The target was a MoaD/ThiS family protein from Candidatus Lokiarchaeota archaeon.

Target sequence: MSKNKVIQKELIKDKIELEKKAENYINIIVKFLSAWPSAIGNDKTINLSVEKGTSIRELLDFFNEKYGDIFSQVRKKIIILLNSQHVTALDGLDTRVREKDKVVMFLPFEGG

Starting nanobody, numbered sequentially along the chain: QVQLQESGGGLVQAGGSLRLSCAASGTILEFKAVGWYRQAPGKEREFVATISPFDRTDYADSVKGRFTISRDNAKNTVYLQMNSLKPEDTAVYYCAVSEGIRGTNRDEYAYWGQGTQVTVSS

Modelled complex:
């Protein structure tokens, strides 16, 4: 009797905690368009779950840690579009992403 | 919805080996922290192993050198290779997956599987 009520209470608590965690995350799409180093991949599309309020800078930090020096060497050259708009027309790297946002990242031509 | 399916448990003699699998749907494990926990009867659930989105691994002292966590992103699956099994390893083993890409804190998993029984006889 009291065991059944305790179990039900713990299940409700676990569900509430899971719903609270899910509310703190959003799903975005990230695409590495065109000429990227092979370890990262060309035309790669990734579905990511990130915390609400995640900035473009924080996304770059994540990929920098995941891909290491290959990413860090090109990081300052990356052109970033958020829903087809260049982030420099928004808040730059401090631009925050939202549910179902599409983040396209590509590298410009290198001139001598 | 995220669903996790553990498999590979069973009965094995001491000194033997088992490989547990955690297959996921509704999430991509490549960009998640994934962990293994275990719970023996009458004991609290304890940490066994974790693998970060960056492929950094960590193990409980009791299993270091015997267990190996690994990831197969093509199959969206994480494995726990358990060698040199001891009766003390007898437990229900659970896989757990983080919600987002951040934090590989081994106490902050959002999703848990149903568990798979591992029984090691002497």
């Amino acid at each position: 009797m009291s065991k059944n009520k305790v179990i039900q209470k713990e299940l409700i608590k676990d569900k509430i905690e899971l719903e609270k965690k899910a509310e703190n995350y959003i799903n975005i799409i990230v695409k590495f368009l065109s000429a990227w180093p092979s370890a990262i991949g060309n035309d790669k599309t990734i579905n990511l779950s990130v915390e609400k309020g995640t900035s473009i800078r924080e996304l770059l930090d994540f990929f920098n840690e995941k891909y290491g020096d290959i990413f860090s060497q090109v990081r300052k050259k990356i052109i970033i579009l958020l829903n087809s708009q260049h982030v420099t027309a928004l808040d730059g790297l401090d631009t925050r992403v939202r549910e179902k946002d599409k983040v396209v990242m590509f590298l410009p031509f290198e001139g001598g | 919805q995220v669903q996790l399916q553990e498999s590979g448990g069973g009965l094995v003699q001491a000194g033997g080996s088992l490989r547990l699998s955690c297959a996921a749907s509704g999430t991509i494990l490549e960009f998640k922290a994934v962990g293994w926990y275990r719970q023996a009867p009458g004991k609290e659930r304890e940490f066994v192993a974790t693998i970060s989105p960056f492929d950094r691994t960590d193990y409980a002292d009791s299993v270091k050198g015997r267990f190996t966590i690994s990831r197969d992103n093509a199959k969206n699956t994480v494995y726990l290779q358990m060698n040199s099994l001891k009766p003390e390893d007898t437990a229900v083993y659970y896989c757990a997956v983080s919600e987002g890409i951040r934090g590989t804190n081994r106490d902050e998993y959002a999703y848990w599987g149903q568990g798979t029984q591992v029984t090691v006889s002497s």

Nothing was measured experimentally; all structures and effects on binding are computational predictions.

## Mutant 1: P53V and D107G

In the binder's CDR2, P53 lay against target F62 and hydrogen-bonded through its backbone to target K66, while D107 in CDR3 had no stable partner. Predicted affinity rose over the starting design, and this mutant became the parent. V53 kept proline's contacts and G107 stayed clear of the target, so the contacts explained neither the gain nor which change supplied it.

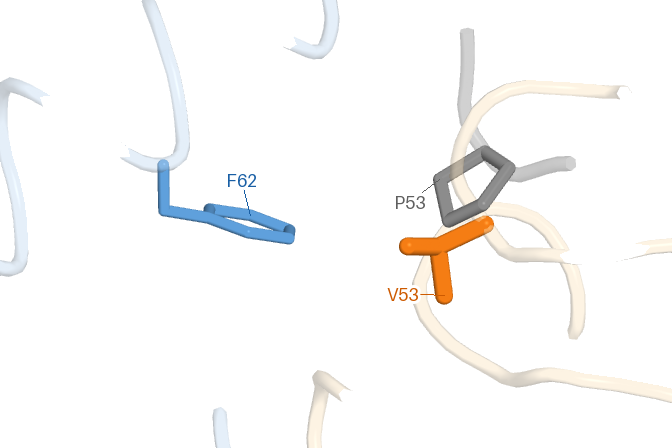
P53V beside target F62, with the old side chain in gray, the new one in orange and the target in blue. These views use one predicted model apiece and draw its polar contacts as dashes; the discussion ignores those that don't recur across predictions.

## Mutant 2: I28T and K32S

Both changes lay in CDR1, where I28 had no lasting contact and K32 only grazed target S49. The modelled interface improved, and both were carried forward.

T28 rested on target I46 and bonded to the backbone of N47 through both its own backbone and its hydroxyl; S32 made no regular contact. The binder shifted, bringing its F31 onto target Y67 and its E99 onto S49, while G100 took over from I101 in backbone pairing with S49. Threonine plausibly suited this target strand by offering a hydroxyl and a methyl group together, although neither change was tested alone.

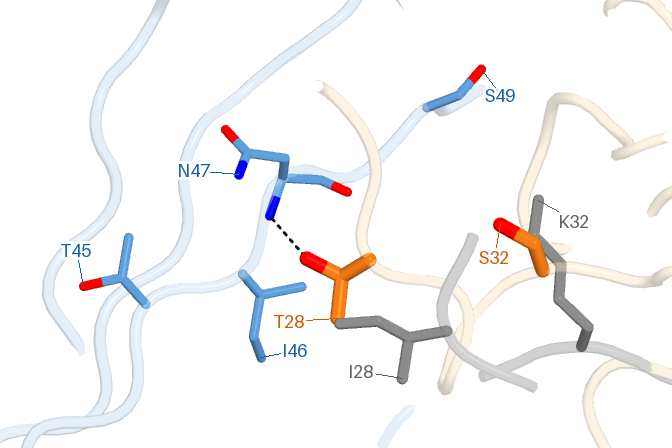
I28T and K32S with target T45, I46, N47 and S49.

## Mutant 3: F54L

The binder's F54, in CDR2, lay across F62, E65 and K66 on a target helix. Leucine was predicted to be beneficial and entered the parent. It retained E65 and K66 but left F62, and binder G100 lost a hydrogen bond to target S49. Contacts alone did not account for the gain; a smaller, aliphatic side chain may have sat more easily against the helix.

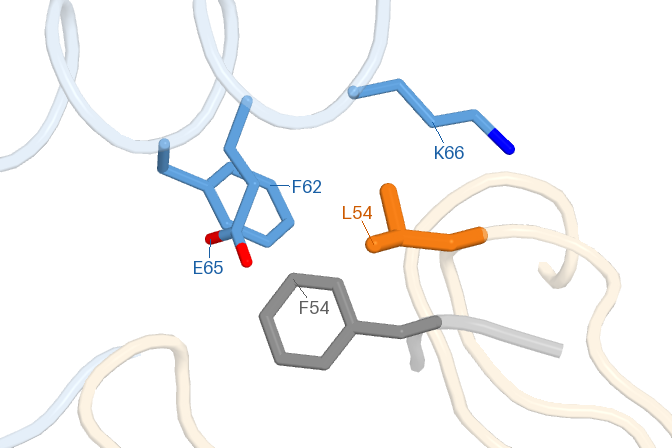
F54L with target F62, E65 and K66.

## Mutant 4: G26L and R102Y

G26 in CDR1 brushed target N47. R102 in CDR3 formed a salt bridge with target E58, lay against E51 and bonded to it through the backbone, and sat near the like charge of R96. Predicted affinity fell sharply, and the parent was kept.

L26 still only brushed N47, whereas Y102 moved to target F62 and hydrogen-bonded to E65. The binder shifted, and its I101 left target E51 and L59 while pairing with the S49 backbone. Removing a positive charge from beside the glutamates was the likelier cause, though G26L may have contributed.

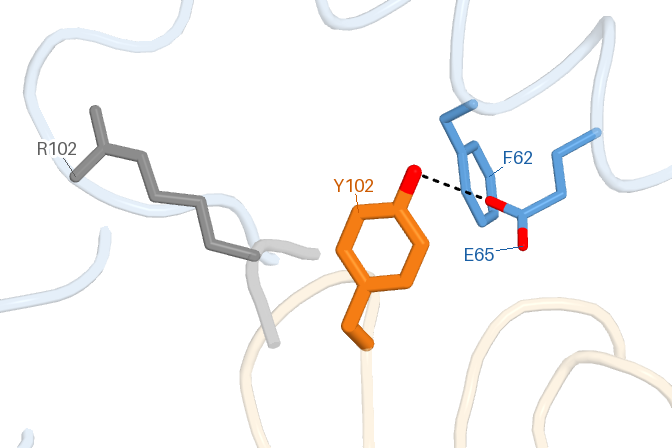
R102Y with target F62 and E65, the old binder laid onto the new pose.

## Mutant 5: L54F and G107D

This mutant restored two starting residues, replacing L54, which touched target E65 and K66, and G107, which had no partner. It was far inferior to the parent by the score and was dropped. F54 touched the same residues as leucine and D107 found none, but the binder moved: its E99 no longer rested on target S49, and its I101 lost E51 and L59. The ring may have displaced the binder at CDR3's expense, but this pair could not separate the two changes.

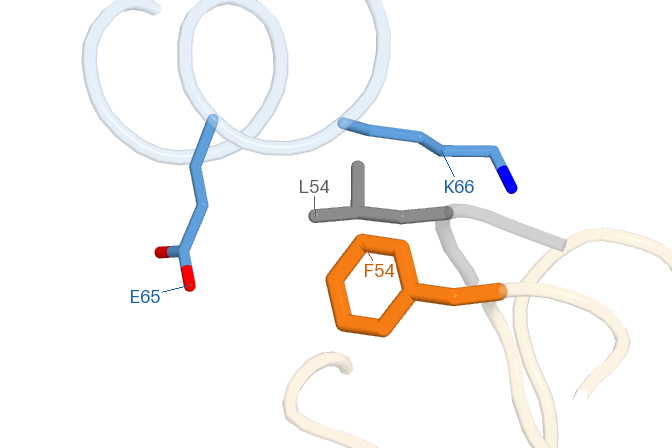
L54F with target E65 and K66.

## Mutant 6: E108Q

E108 in CDR3 leaned on target K21. The change to glutamine was predicted to be neutral and was not retained. Q108 had no persistent contact, suggesting that neither the acid nor its contact with K21 had contributed much.

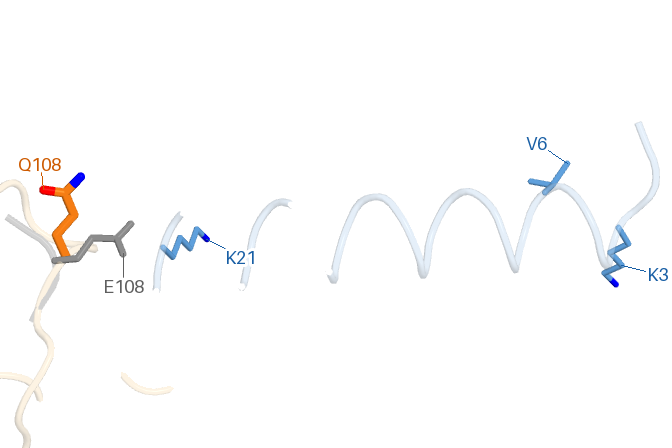
E108Q with target K3, V6 and K21.

## Mutant 7: T50P

The binder's T50, in CDR2, had no stable contact with the target. Predicted affinity was essentially unchanged, so threonine stayed. Proline also made no contact, consistent with a position outside the working interface.

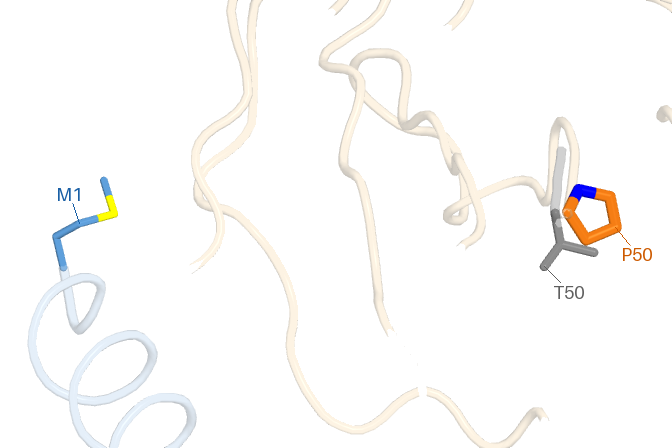
T50P with target M1.

## Mutant 8: V53W and I101Y

V53 in CDR2 touched target F62 and K66. I101 in CDR3 sat among target L48, V50, L59 and F62, with a backbone hydrogen bond to E51. The modelled interface deteriorated severely, and both changes were discarded.

W53 added contact with target E65, while Y101 lost L59 and the E51 bond and paired with the S49 backbone instead. As the binder shifted, its G100 lost that pairing and its R102 lost the backbone bond to E51. Tyrosine may have been too bulky for the hydrophobic patch, though tryptophan could also have forced the movement.

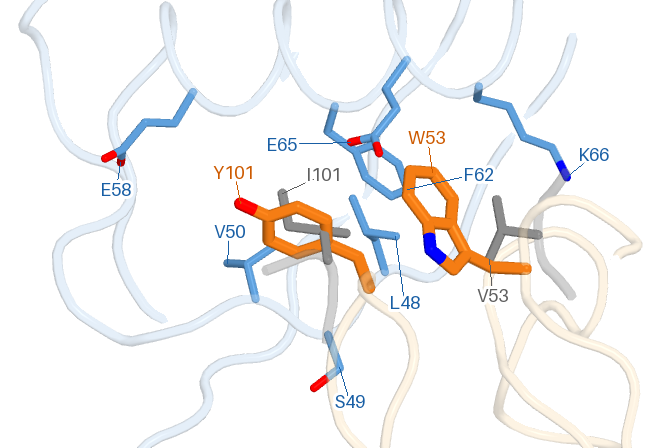
I101Y and V53W with target L48, S49, V50, E58, F62, E65 and K66.

## Mutant 9: E99L and E108R

In CDR3, E99 lay on target Y25 and S49 and hydrogen-bonded to the latter, while E108 touched target K21. Predicted affinity was higher, making this the new parent.

L99 kept both neighbors without the hydrogen bond, R108 had no steady partner, and binder I101 gained contact with target T54. Leucine probably suited the Y25 ring better than a carboxylate, which is costly to shield from water. The neutral result for E108Q also pointed toward position 99, but R108 was never tested alone.

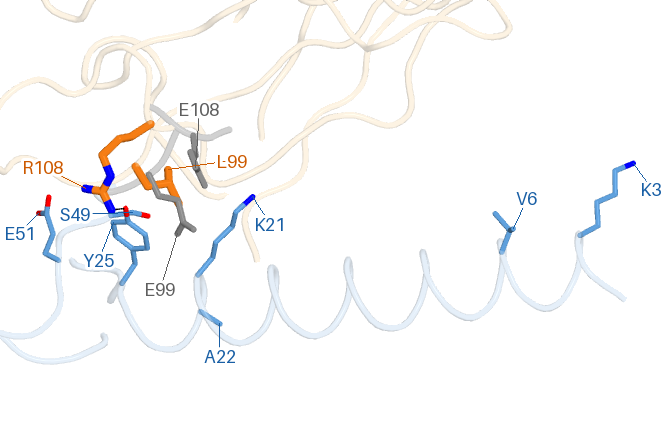
E99L and E108R with target K3, V6, K21, A22, Y25, S49 and E51.

## Mutant 10: T28S and L54F

Binder T28 rested on target I46 and bonded to the N47 backbone; binder L54 now touched only K66. The pair was predicted to be deleterious, and the parent stood.

S28 preserved the hydrogen bonds but, lacking the methyl group, lost I46. F54 added target E65, and binder T27 gained a bond to S49, while binder E30 no longer lay against K66. Either change could have been responsible: the missing methyl was a plausible cost, and phenylalanine at 54 had again accompanied a poorer prediction.

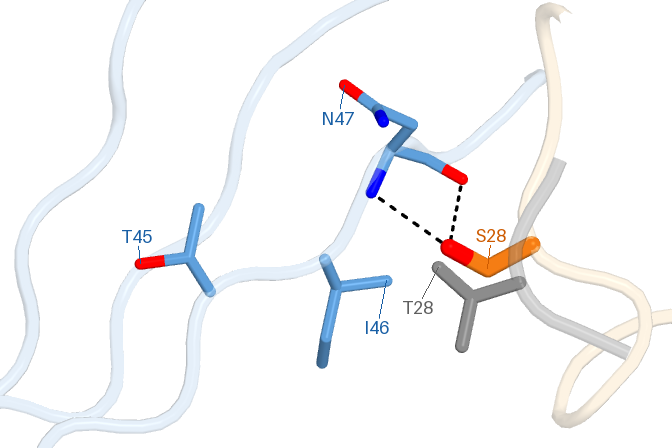
T28S with target T45, I46 and N47.

## Mutant 11: T28L and Y111W

T28 held target I46 and the N47 backbone, whereas Y111 at the end of CDR3 had no regular contact. Predicted affinity was much lower, and neither change was kept.

L28 retained I46 but lost the hydrogen bonds to N47, and binder F31 came away from target Y67. New contacts from W111 to target A22 and from L54 to target E65 did not compensate. Together with T28S, this suggested that position 28 needed both parts of threonine, although each substitution came with a second change.

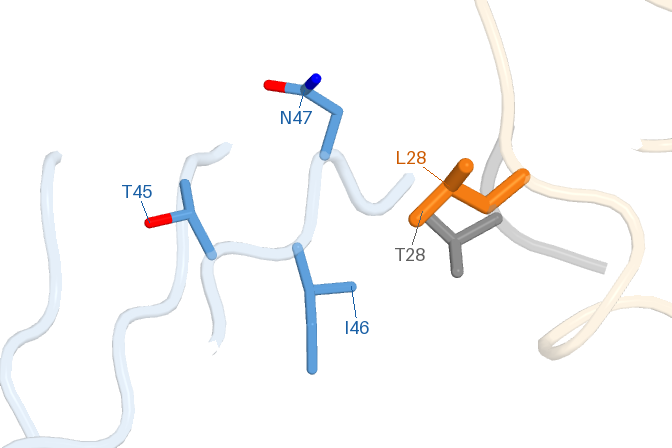
T28L with target T45, I46 and N47.

## Mutant 12: G107D

G107 in CDR3 still had no partner on the target. Restoring aspartate by itself left predicted affinity about level, and glycine was retained. D107 made no contact either. Although the parent had since changed, this suggested that P53V had driven the gain in mutant 1 and L54F the loss in mutant 5.

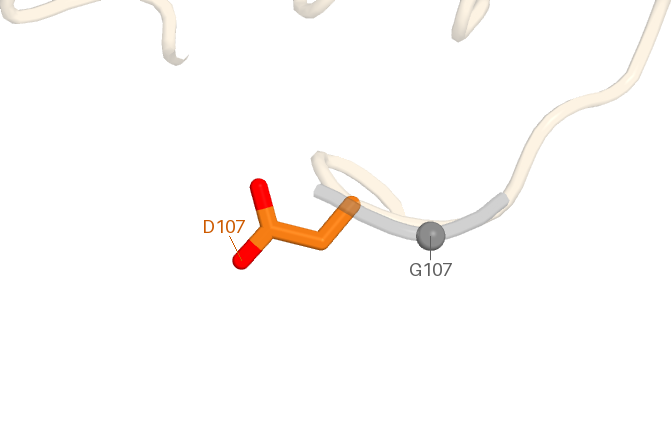
G107D, with no target residue close enough to be drawn.

## Mutant 13: S98L

S98 in CDR3 made no lasting contact. The leucine mutant was comparable to the parent by the score and was not adopted. L98 just reached target L11, and the binder shifted so that its Y109 met target Y25, but these additions brought no clear predicted benefit.

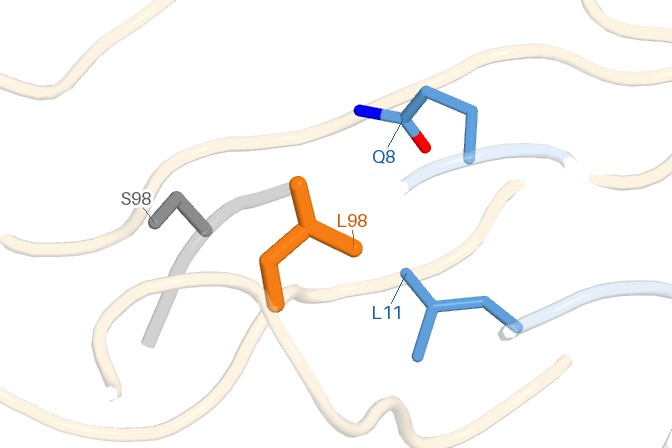
S98L with target Q8 and L11.

## Mutant 14: S98L and Y111K

Neither S98 nor Y111, both in CDR3, had a stable partner in the parent. Predicted affinity rose, and both changes were carried forward.

L98 and K111 also lacked steady contacts, while the binder again shifted to place Y109 on target Y25. Since S98L alone had produced that contact without a gain, the improvement appeared to require Y111K, by itself or with L98. The contacts did not reveal why.

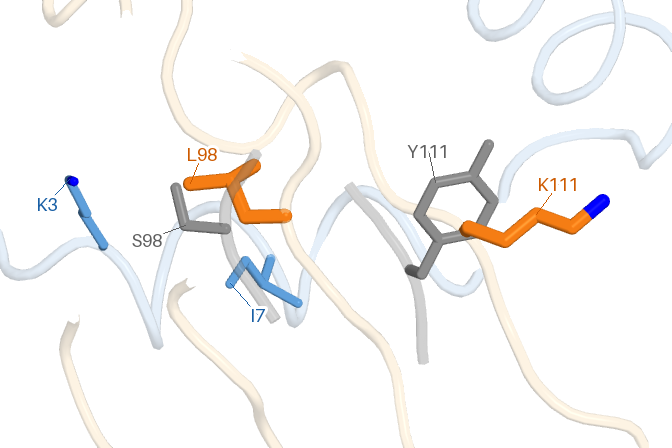
S98L and Y111K with target K3 and I7.

## Mutant 15: T50Q

The binder's T50 remained without a partner. Glutamine was predicted to be neutral, leaving the parent as it was. The longer side chain only skimmed target Q8 and I12, apparently too lightly to matter.

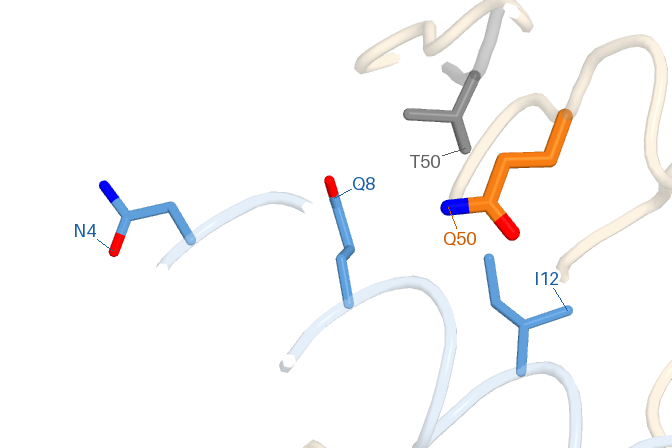
T50Q with target N4, Q8 and I12.

## Mutant 16: I101A and R102S

In CDR3, I101 nestled against target V50, T54, E58, L59 and F62, and R102 formed the salt bridge with E58. Both bonded to E51 through their backbones. Predicted affinity fell steeply, and the mutant was set aside.

In the shifted complex, A101 kept only F62 and paired with the target S49 backbone, while S102 lost all stable contact. Shortening both side chains removed hydrophobic burial and charge pairing together, which probably explained the loss without showing which mattered more.

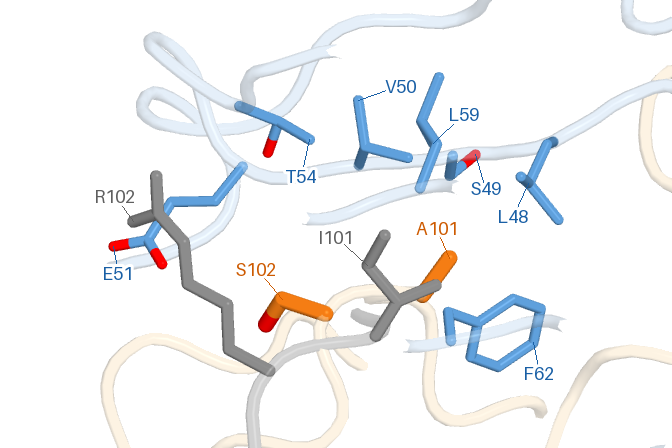
I101A and R102S with target L48, S49, V50, E51, T54, L59 and F62.

## Mutant 17: F31W and L54N

F31 in CDR1 was surrounded by target K44, I46, L48, F62, F63, K66 and Y67, and L54 in CDR2 lay on K66. The modelled interface deteriorated greatly, so the parent was retained.

W31 kept most of these neighbors, exchanging K44 for target F32. N54 stayed on K66 and bonded to the E65 backbone, and binder R102 lay closer against target E58. The contacts offered no clear explanation. Tryptophan may have crowded the pocket, or asparagine may have been a poor match for the aliphatic stem of K66.

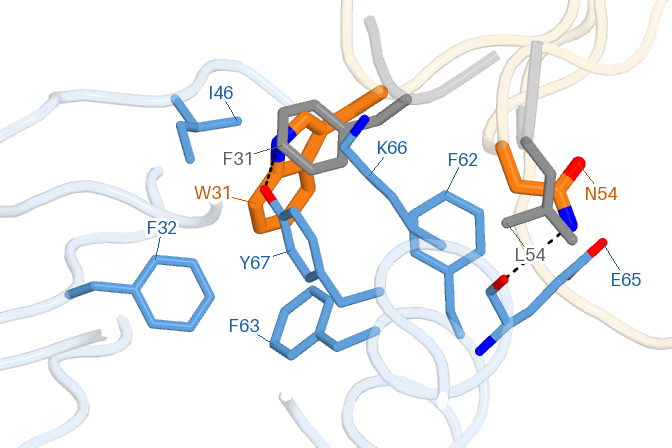
F31W and L54N with target F32, I46, F62, F63, E65, K66 and Y67.

## The resulting design

Mutant 14 was the best overall, carrying I28T, K32S, P53V, F54L, S98L, E99L, D107G, E108R and Y111K. Its predicted affinity was far higher than that of the starting nanobody, and its interface was modelled with confidence.

Final sequence: QVQLQESGGGLVQAGGSLRLSCAASGTTLEFSAVGWYRQAPGKEREFVATISVLDRTDYADSVKGRFTISRDNAKNTVYLQMNSLKPEDTAVYYCAVLLGIRGTNRGRYAKWGQGTQVTVSS

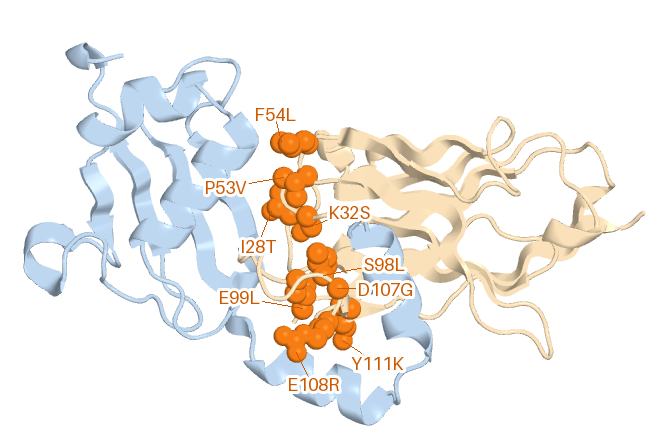
The whole final complex, with the target in pale blue, the binder in pale orange and side chains that differ from the start as orange spheres.

## What this target wanted from a binder

The predictions favored moderately sized hydrophobic side chains between the target strand running through I46 to V50 and the helix bearing F62 and K66. Binder F31 filled the pocket lined by I46, L48, F62, F63 and Y67, and binder I101 covered V50, L59 and F62. Aliphatic residues were preferred on the helix, as binder V53 and L54, and probably against target Y25, as binder L99.

Polar anchors bordered this core. The favored designs had threonine at binder position 28 against target I46 and N47, backbone pairing between G100 and target S49, and arginine at 102 beside target E51 and E58. Binder E30 formed a salt bridge with target K44 but was never varied. Nor were binder Y37, Y109 and W112, which extended the interface over target L11, L18, K21 and Y25. Binder positions 50, 98, 107 and 108 tolerated the single changes tried, while lysine at 111 was favored alongside L98 for reasons that remained unclear.

The predictions argued against phenylalanine at binder position 54 and, on the weaker evidence of paired changes, against larger aromatics at 31, 53 and 101, shortening 101, or replacing T28 or R102. Added contacts were a poor guide when they came at the expense of these anchors.